The target is the MaoC domain protein dehydratase from Pseudonocardiaceae.

Target sequence: MPELAFEDLTPGRVFDLGTVTVDRDEMVDFARKFDPQPFHLDEEAAQQSLFKGLAASGWFTTGLWMRAYVDHVLLRATSLASPGGEEIRWPAPVYAGDVLTASLEILDARRSRSRPEMGLVTLGARMHRGDTLVFSARFTGMFGVREA

Starting antibody Fv, with heavy and light chains each numbered sequentially: VH: EVQLQQSGPELVQPGASVKISCKTSGYEFTIFDMHWVKQSHGKSLEWIGGIDIPKDEISYKQSFKDKATLTVDKSSSTAYMELNSLTSEDSAVYYCATNDFLYWGQGTLVTVSA VL: DILLTQSPAILSVSPGERVSFSCRASQSVDDRLHWFQQRINGSPRLLIEYADKLRSGIPSRFSGSGSGTDFTLTINSVESEDIADYYCQQDKSKPLTFGSGTKLEIK

Structure prediction before any mutation:
Amino acid sequence: MPELAFEDLTPGRVFDLGTVTVDRDEMVDFARKFDPQPFHLDEEAAQQSLFKGLAASGWFTTGLWMRAYVDHVLLRATSLASPGGEEIRWPAPVYAGDVLTASLEILDARRSRSRPEMGLVTLGARMHRGDTLVFSARFTGMFGVREA
Amino acid sequence: EVQLQQSGPELVQPGASVKISCKTSGYEFTIFDMHWVKQSHGKSLEWIGGIDIPKDEISYKQSFKDKATLTVDKSSSTAYMELNSLTSEDSAVYYCATNDFLYWGQGTLVTVSA
Amino acid sequence: DILLTQSPAILSVSPGERVSFSCRASQSVDDRLHWFQQRINGSPRLLIEYADKLRSGIPSRFSGSGSGTDFTLTINSVESEDIADYYCQQDKSKPLTFGSGTKLEIK
């Protein structure tokens, strides 16, 4: 049995997902593929933008959090799927060299009544650079029940 | 945030039909159930039926099987209930509810007058 | 059909009192018994599911207990905003059924 099942994901529990240093080449490679706006690719264009410097795509930052979530939680859990999220925010820009701390809070957990072998967990994602929030999201994860 | 917005009140004559809508937002419509509940004035709640949307399965309470027709439109995230051959006994507030009854619509008053 | 019998029909209490609502099923529903609050002119509001699991956002003064056929909803210190009708509901078998309700009044 995986180390984490639905029953272990109780409201109020917080997981430390560690830290990640933003790598410039990865940041730019992602943007080149998926978000090729000039302020994510070109130093001078970025300097003239609202970011005042070469900034990561918000979607890259989301991916950094997702990888931390996989590495620290999902690979040890009865993870099934996610039906999606309700909210995603990028309140501050992210730059190369930033050291970001990732966390996950369990906001709610409900055993499914139509499929009692699984539960629905409401998840709060956060990333900080020091005290500055740079990413947050609220989404639902589906996890197997240990005693099903 | 999750919202279930039902269509407005209906004043109809006996024998008519009415189609009540339940438009949803703020969640993924296709992964949860949708239920319909009748509440006559001053009375308890009565389950009419429900749709398990992921499985595309519809269930009715036997007494509503020839009275109500439940449908969904996934593209507009809207559920519908049609009530046919209305009589005064069908006068009630009708609710939609989803996610195992966690979220409820505001109710639709149906009044069948002679 | 599984009949849910709620008693009493009306509970009349003073603010701050502990109150209990009874729900009895005509056959076992295991833990598939859920509690709702309905204030006047409002939609039902889910309080407790699976007999004893308090819903997020519901005050901690509410609790549920029981299994099988006998279930209880408890408010450990009634407040004026708790004036409402209370219903139990089962989803062990179709058709889903609700109890007849208990009206909570403040004297």

All structures and effects on binding described here are computed predictions rather than measurements.

## Mutant 1

Three changes are made to the binder: heavy F32->L + D100->A + L102->R. The predicted outcome for binding is a steep decline. In the parent sequence, heavy F32 lies against target L120, heavy L102 against target R110, and heavy D100 hydrogen bonds with the backbone of target R113. The mutant cannot be placed reliably on the target. Removing a carboxylate and adding an arginine plausibly suits this arginine-rich site poorly, but no single change can be blamed.

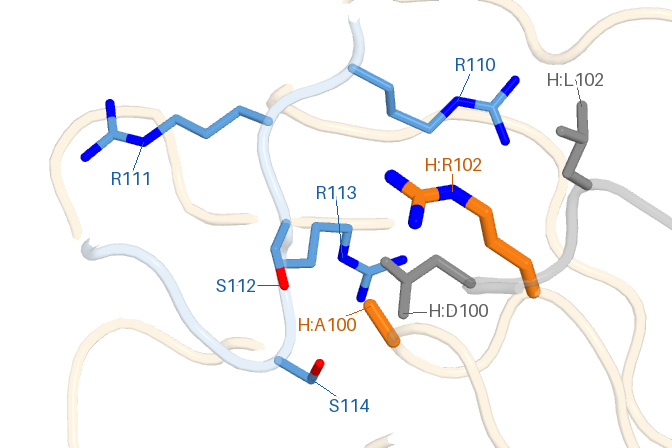
Heavy D100->A and L102->R beside target R110 to S114, with old side chains in gray, new ones in orange and target residues in blue. Only one of the repeated predictions is pictured each time, with dashes for its possible hydrogen bonds; only those that persist from model to model count as bonds in the text.

## Mutant 2

Light Q89->E renders the binder more potent at binding the target, as modelled. This CDR-L3 glutamine hydrogen bonds to target R113, and glutamate, of nearly the same shape, forms a salt bridge instead. Heavy F101 also comes against that arginine, which loses its salt bridge to light E49 and some contact with light R32 and heavy D100. The added charge pairing probably outweighs these losses. Light E89 enters the parent sequence.

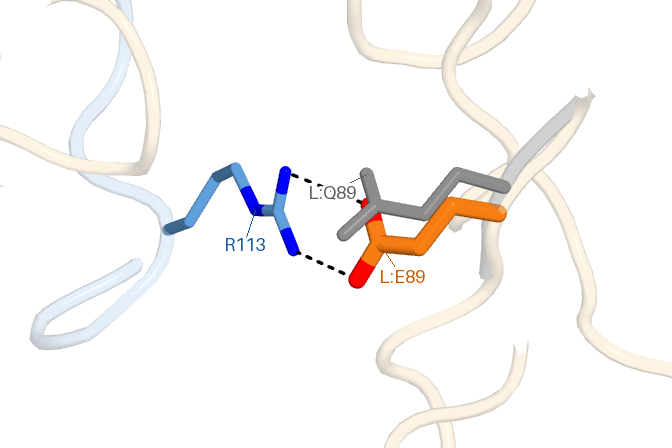
Light Q89->E beside target R113.

## Mutant 3

Predicted binding after heavy F101->E is about the same. In CDR-H3, an aromatic contact with target R113 gives way to a salt bridge. Heavy D100 gains backbone hydrogen bonds to target R110 and R113, while light D91 loses close contact with the latter. The gains and losses appear to cancel, so another acid near this arginine is not automatically useful. The parent sequence is retained.

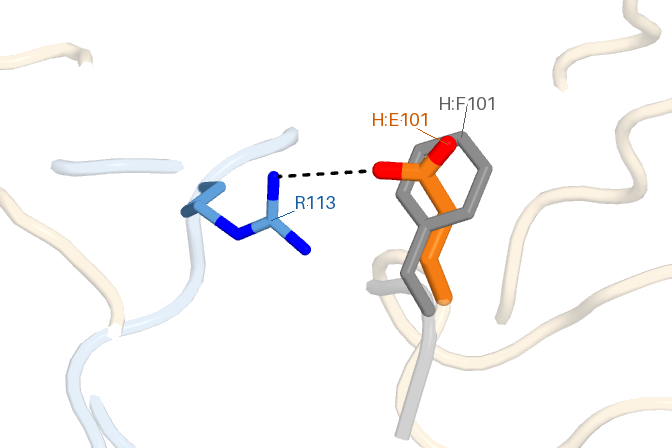
Heavy F101->E beside target R113.

## Mutant 4

Here heavy D100->E sharply lowers predicted binding. The CDR-H3 aspartate rests against target R113 and hydrogen bonds to its backbone, whereas the glutamate mutant has no dependable bound structure. Because the charge is unchanged, the extra methylene probably disrupts a close fit to the target loop. Aspartate stays.

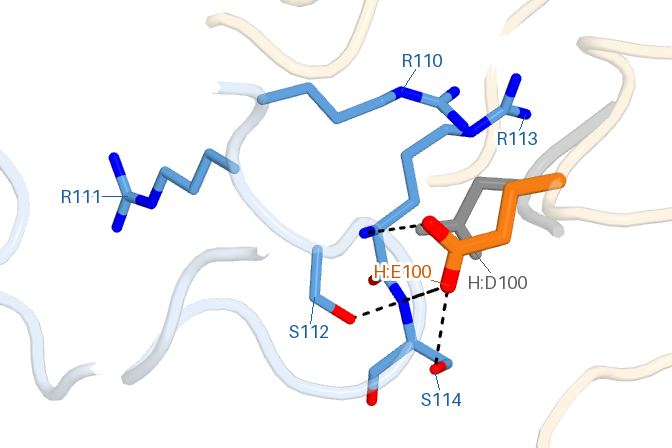
Heavy D100->E beside target R110 to S114.

## Mutant 5

The binder receives heavy D100->N + light E49->T. The computed outcome for binding is a large decline. Asparagine keeps the size of heavy D100 but not its charge, and threonine removes the framework carboxylate that pairs with target R110. No reliable complex emerges. Losing negative charge beside the target's arginines is a likely cause, although the two effects cannot be separated. Neither change is kept.

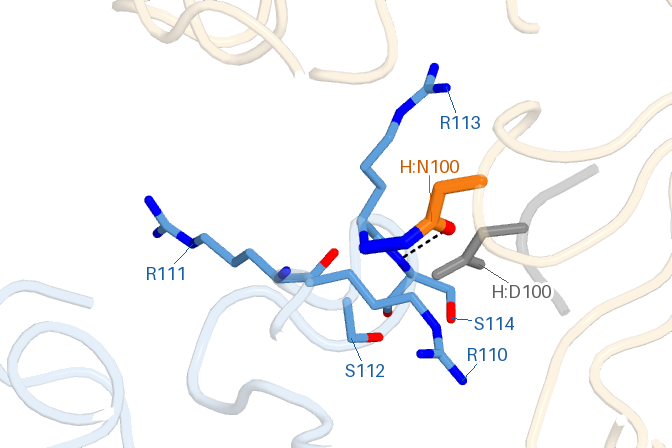
Heavy D100->N beside target R110 to S114.

## Mutant 6

Heavy N99->R renders the binder less potent in the prediction. The backbone hydrogen bond from this CDR-H3 position to target R110 survives, and heavy F32 gains contact with target P83, so the contacts do not explain the decline. A long, positive side chain near target R110 may be unfavorable. The parent sequence stands.

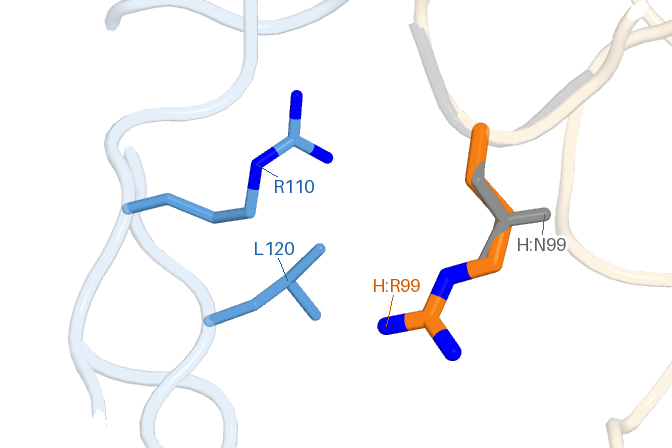
Heavy N99->R beside target R110 and L120.

## Mutant 7

Binding after heavy L102->I is predicted to be weaker. Both isomers sit against target R110, but the contacts around them shift. Heavy D100 gains a salt bridge to that arginine, while heavy N99 loses its backbone hydrogen bond to it and light R55 no longer rests against it. Branching nearer the backbone may disturb the local fit in CDR-H3. Leucine is retained.

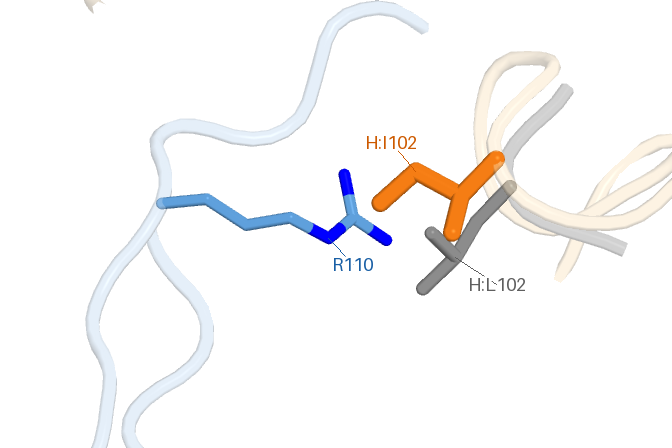
Heavy L102->I beside target R110.

## Mutant 8

Here light Y50->E greatly lowers modelled binding. The CDR-L2 tyrosine lies against target R111 and R113 and hydrogen bonds to the backbone of target S112. With glutamate, the complex is no longer predicted with confidence. Despite the nearby positive charges, this position seems to need a broad ring for the arginine side chains to lie along. The change is dropped.

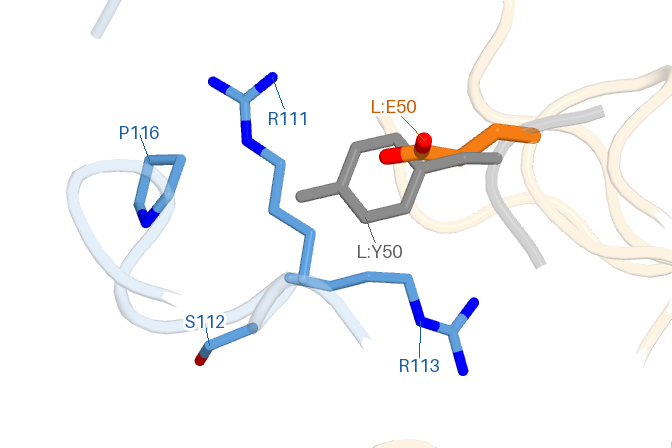
Light Y50->E beside target R111, S112, R113 and P116.

## Mutant 9

The next change is light H34->E. The predicted outcome for binding is an improvement. The CDR-L1 histidine touches target R113, and glutamate keeps that contact while adding a salt bridge. Heavy D100 gains a salt bridge to target R110 and a backbone hydrogen bond to target R113, although heavy N99, F101 and L102 each give up contact. Better charge pairing around both arginines probably accounts for the gain. Light E34 joins the parent sequence.

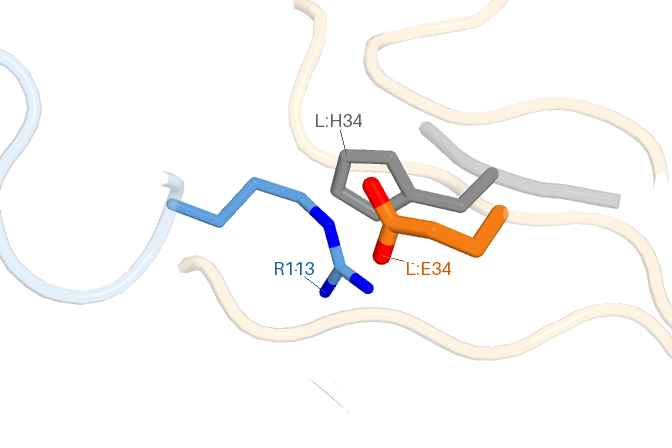
Light H34->E beside target R113.

## Mutant 10

Heavy D100->Q renders the binder far less potent, by prediction. The aspartate now pairs with target R110 and hydrogen bonds with target R113 and S114, linking the target's strand and the loop that follows it. Glutamine is both longer and neutral, and the mutant finds no credible binding mode. This again suggests a need for a short acid, and the parent sequence is unchanged.

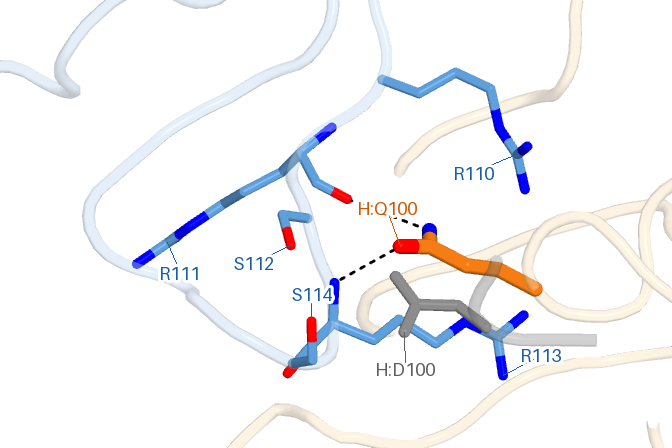
Heavy D100->Q beside target R110 to S114.

## Mutant 11

Computed binding after heavy F32->G + light E49->P is much weaker. Glycine removes the CDR-H1 ring that touches target L120. Proline removes a carboxylate that now bridges target R110 and R113, and may also strain the framework backbone. The mutant's position on the target is uncertain, and either change could be responsible. Both are discarded.

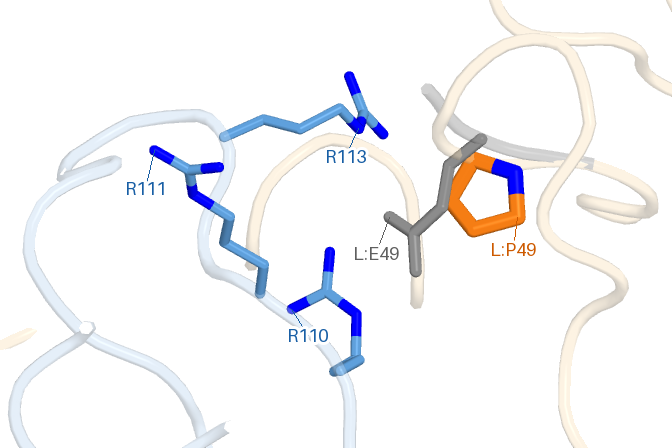
Light E49->P, laid onto the parent sequence's pose, beside target R110, R111 and R113.

## Mutant 12

Here heavy E28->Y + light Y50->W raises predicted binding. In CDR-H1, heavy E28 only grazes target P83, whereas tyrosine settles against target P83 and G84 and hydrogen bonds to target T140. Light W50 keeps an aromatic face against target R111 and R113, and its hydrogen bond goes to the backbone of target R111 instead of S112. Light E89 loses its salt bridge to target R113. The larger aromatic surfaces probably help, but their shares are unknown. Both changes pass into the parent sequence.

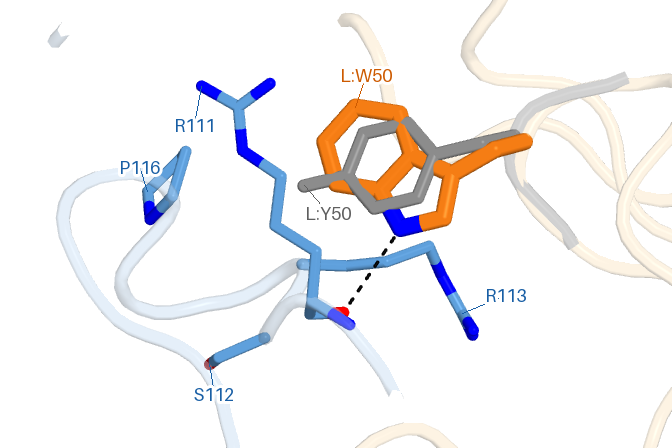
Light Y50->W beside target R111, S112, R113 and P116.

## Mutant 13

The binder is given heavy D100->K. The modelled outcome for binding is a large decline. Lysine still touches target R113 and S114 and hydrogen bonds to them through its backbone, but the salt bridge to target R110 is gone. Heavy N99 loses a hydrogen bond to target R110 and light R55 its salt bridge to target D108, while heavy D33 gains a hydrogen bond to target S114. A long, positive side chain presumably fits neither the space nor the charge here. Aspartate remains.

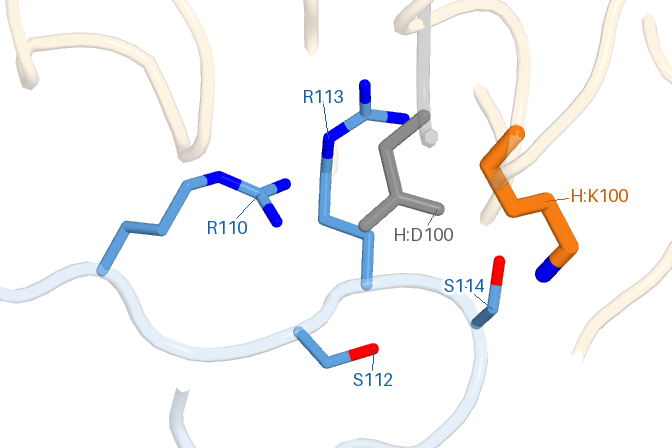
Heavy D100->K beside target R110, S112, R113 and S114.

## Mutant 14

Heavy F29->W + heavy I31->D + light S56->T renders the binder more potent in the model. In CDR-L2, threonine keeps the serine's contact with target D108 and adds a hydrogen bond to it. In CDR-H1, heavy position 29 has no persistent target contact with either ring, and heavy D31 gives up the isoleucine's contacts with target P83 and R115. Heavy T30 now meets target M142 and the heavy E1 backbone bonds to target E86, while heavy F32 leaves target L120 and heavy N99 loses a hydrogen bond to target R110. The gain may reflect the threonine's new bond, a resettled CDR-H1, or both. All three changes are carried forward.

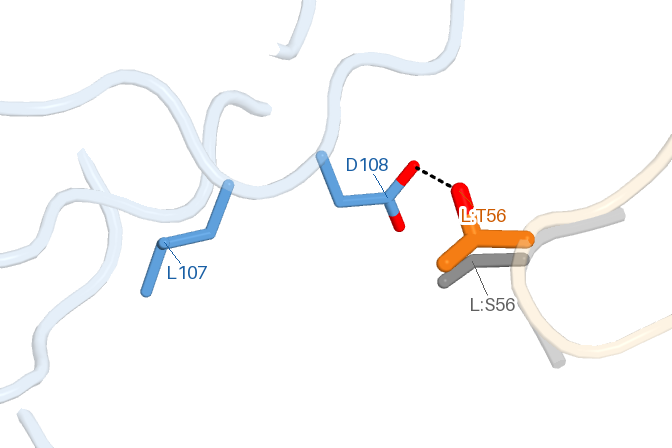
Light S56->T beside target L107 and D108.

## Mutant 15

Binding after heavy D31->I + light E34->H + light W50->Y is expected to be much weaker. All three restore starting residues. Heavy I31 regains target P83, but light H34 offers target R113 a hydrogen bond in place of a salt bridge, and light Y50 lacks the tryptophan's contact with target P116. Heavy T30 also leaves target M142, and heavy D100 loses its bond to the backbone of target S114. Mutant 9 suggests that losing light E34 contributes, but the other reversions are not isolated. The parent sequence is kept.

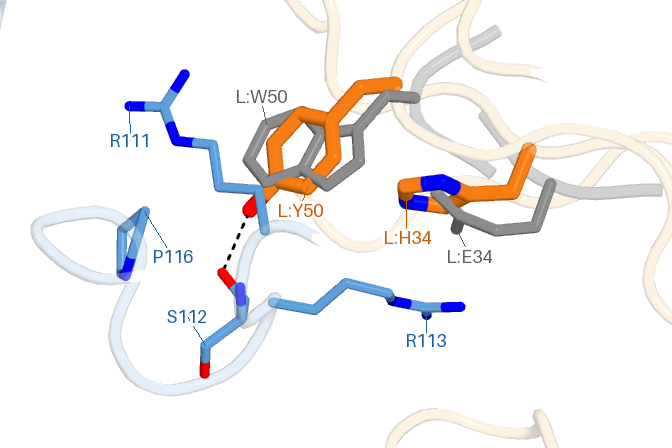
Light W50->Y and E34->H beside target R111, S112, R113 and P116.

## Mutant 16

Here light E49->A + light D91->E markedly lowers predicted binding. Alanine loses the salt bridges to target R110 and R113 and makes no lasting contact. In CDR-L3, the longer light E91 still touches target R113 but no longer forms a salt bridge with it. Heavy D100 also loses some contact with target R110 and S114. The combined loss of charge pairing is the likely cause, and neither change is adopted.

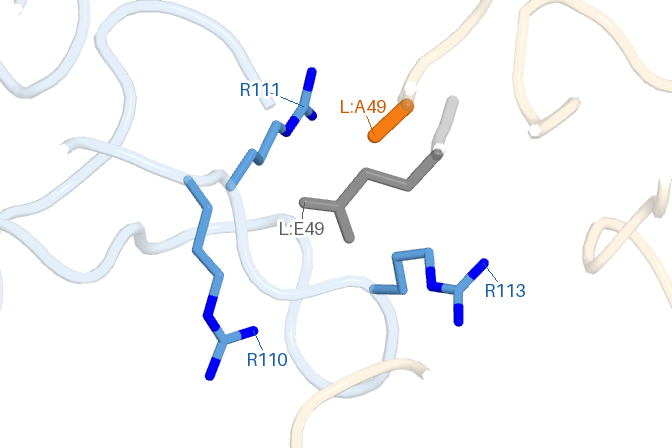
Light E49->A beside target R110, R111 and R113.

## Final design

Mutant 14 is the best design overall, with a confidently modelled interface and much stronger predicted binding than the starting antibody. It carries heavy E28->Y + F29->W + I31->D and light H34->E + Y50->W + S56->T + Q89->E.

Final sequence: VH: EVQLQQSGPELVQPGASVKISCKTSGYYWTDFDMHWVKQSHGKSLEWIGGIDIPKDEISYKQSFKDKATLTVDKSSSTAYMELNSLTSEDSAVYYCATNDFLYWGQGTLVTVSA VL: DILLTQSPAILSVSPGERVSFSCRASQSVDDRLEWFQQRINGSPRLLIEWADKLRTGIPSRFSGSGSGTDFTLTINSVESEDIADYYCEQDKSKPLTFGSGTKLEIK

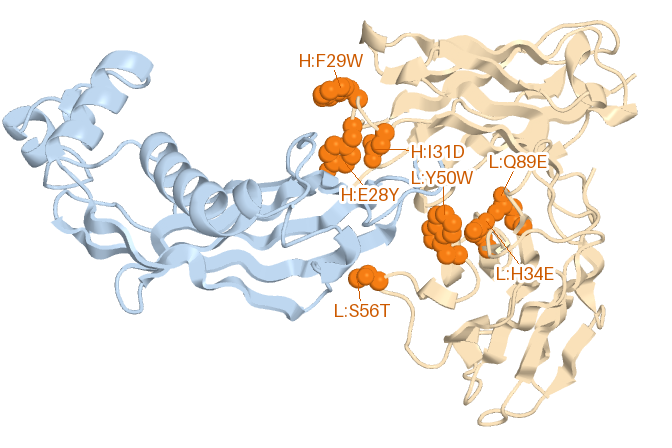
The whole final complex, with the target in pale blue, the binder in pale orange and side chains that differ from the start as orange spheres.

The predictions favor a binder that surrounds target R110 and R113 with well-placed carboxylates. Light E34 and D91 pair with target R113, and light E49 bridges both arginines. Light E89 is favored when introduced, although its salt bridge does not persist. Heavy D100, which pairs with target R110 and bonds to the target R113–S114 loop, appears to need both its charge and its short length.

Light position 50 is best served by an aromatic ring against target R111 and R113, with tryptophan also reaching target P116. At the edges, light R55 and T56 engage target D108, heavy D52 pairs with target R115, and heavy Y28 and T30 cover target P83 and M142. The support for heavy Y28, light W50 and light T56 comes only from combined changes.

The predictions disfavor lengthening, neutralizing or reversing the charge of heavy D100, and placing arginine at heavy 99 or isoleucine at heavy 102. Every mutant lacking light E49 fares badly, though always alongside another change. Negative charge is favored only where it fits: glutamate brings no predicted gain at heavy 101 and a large loss in place of the ring at light 50.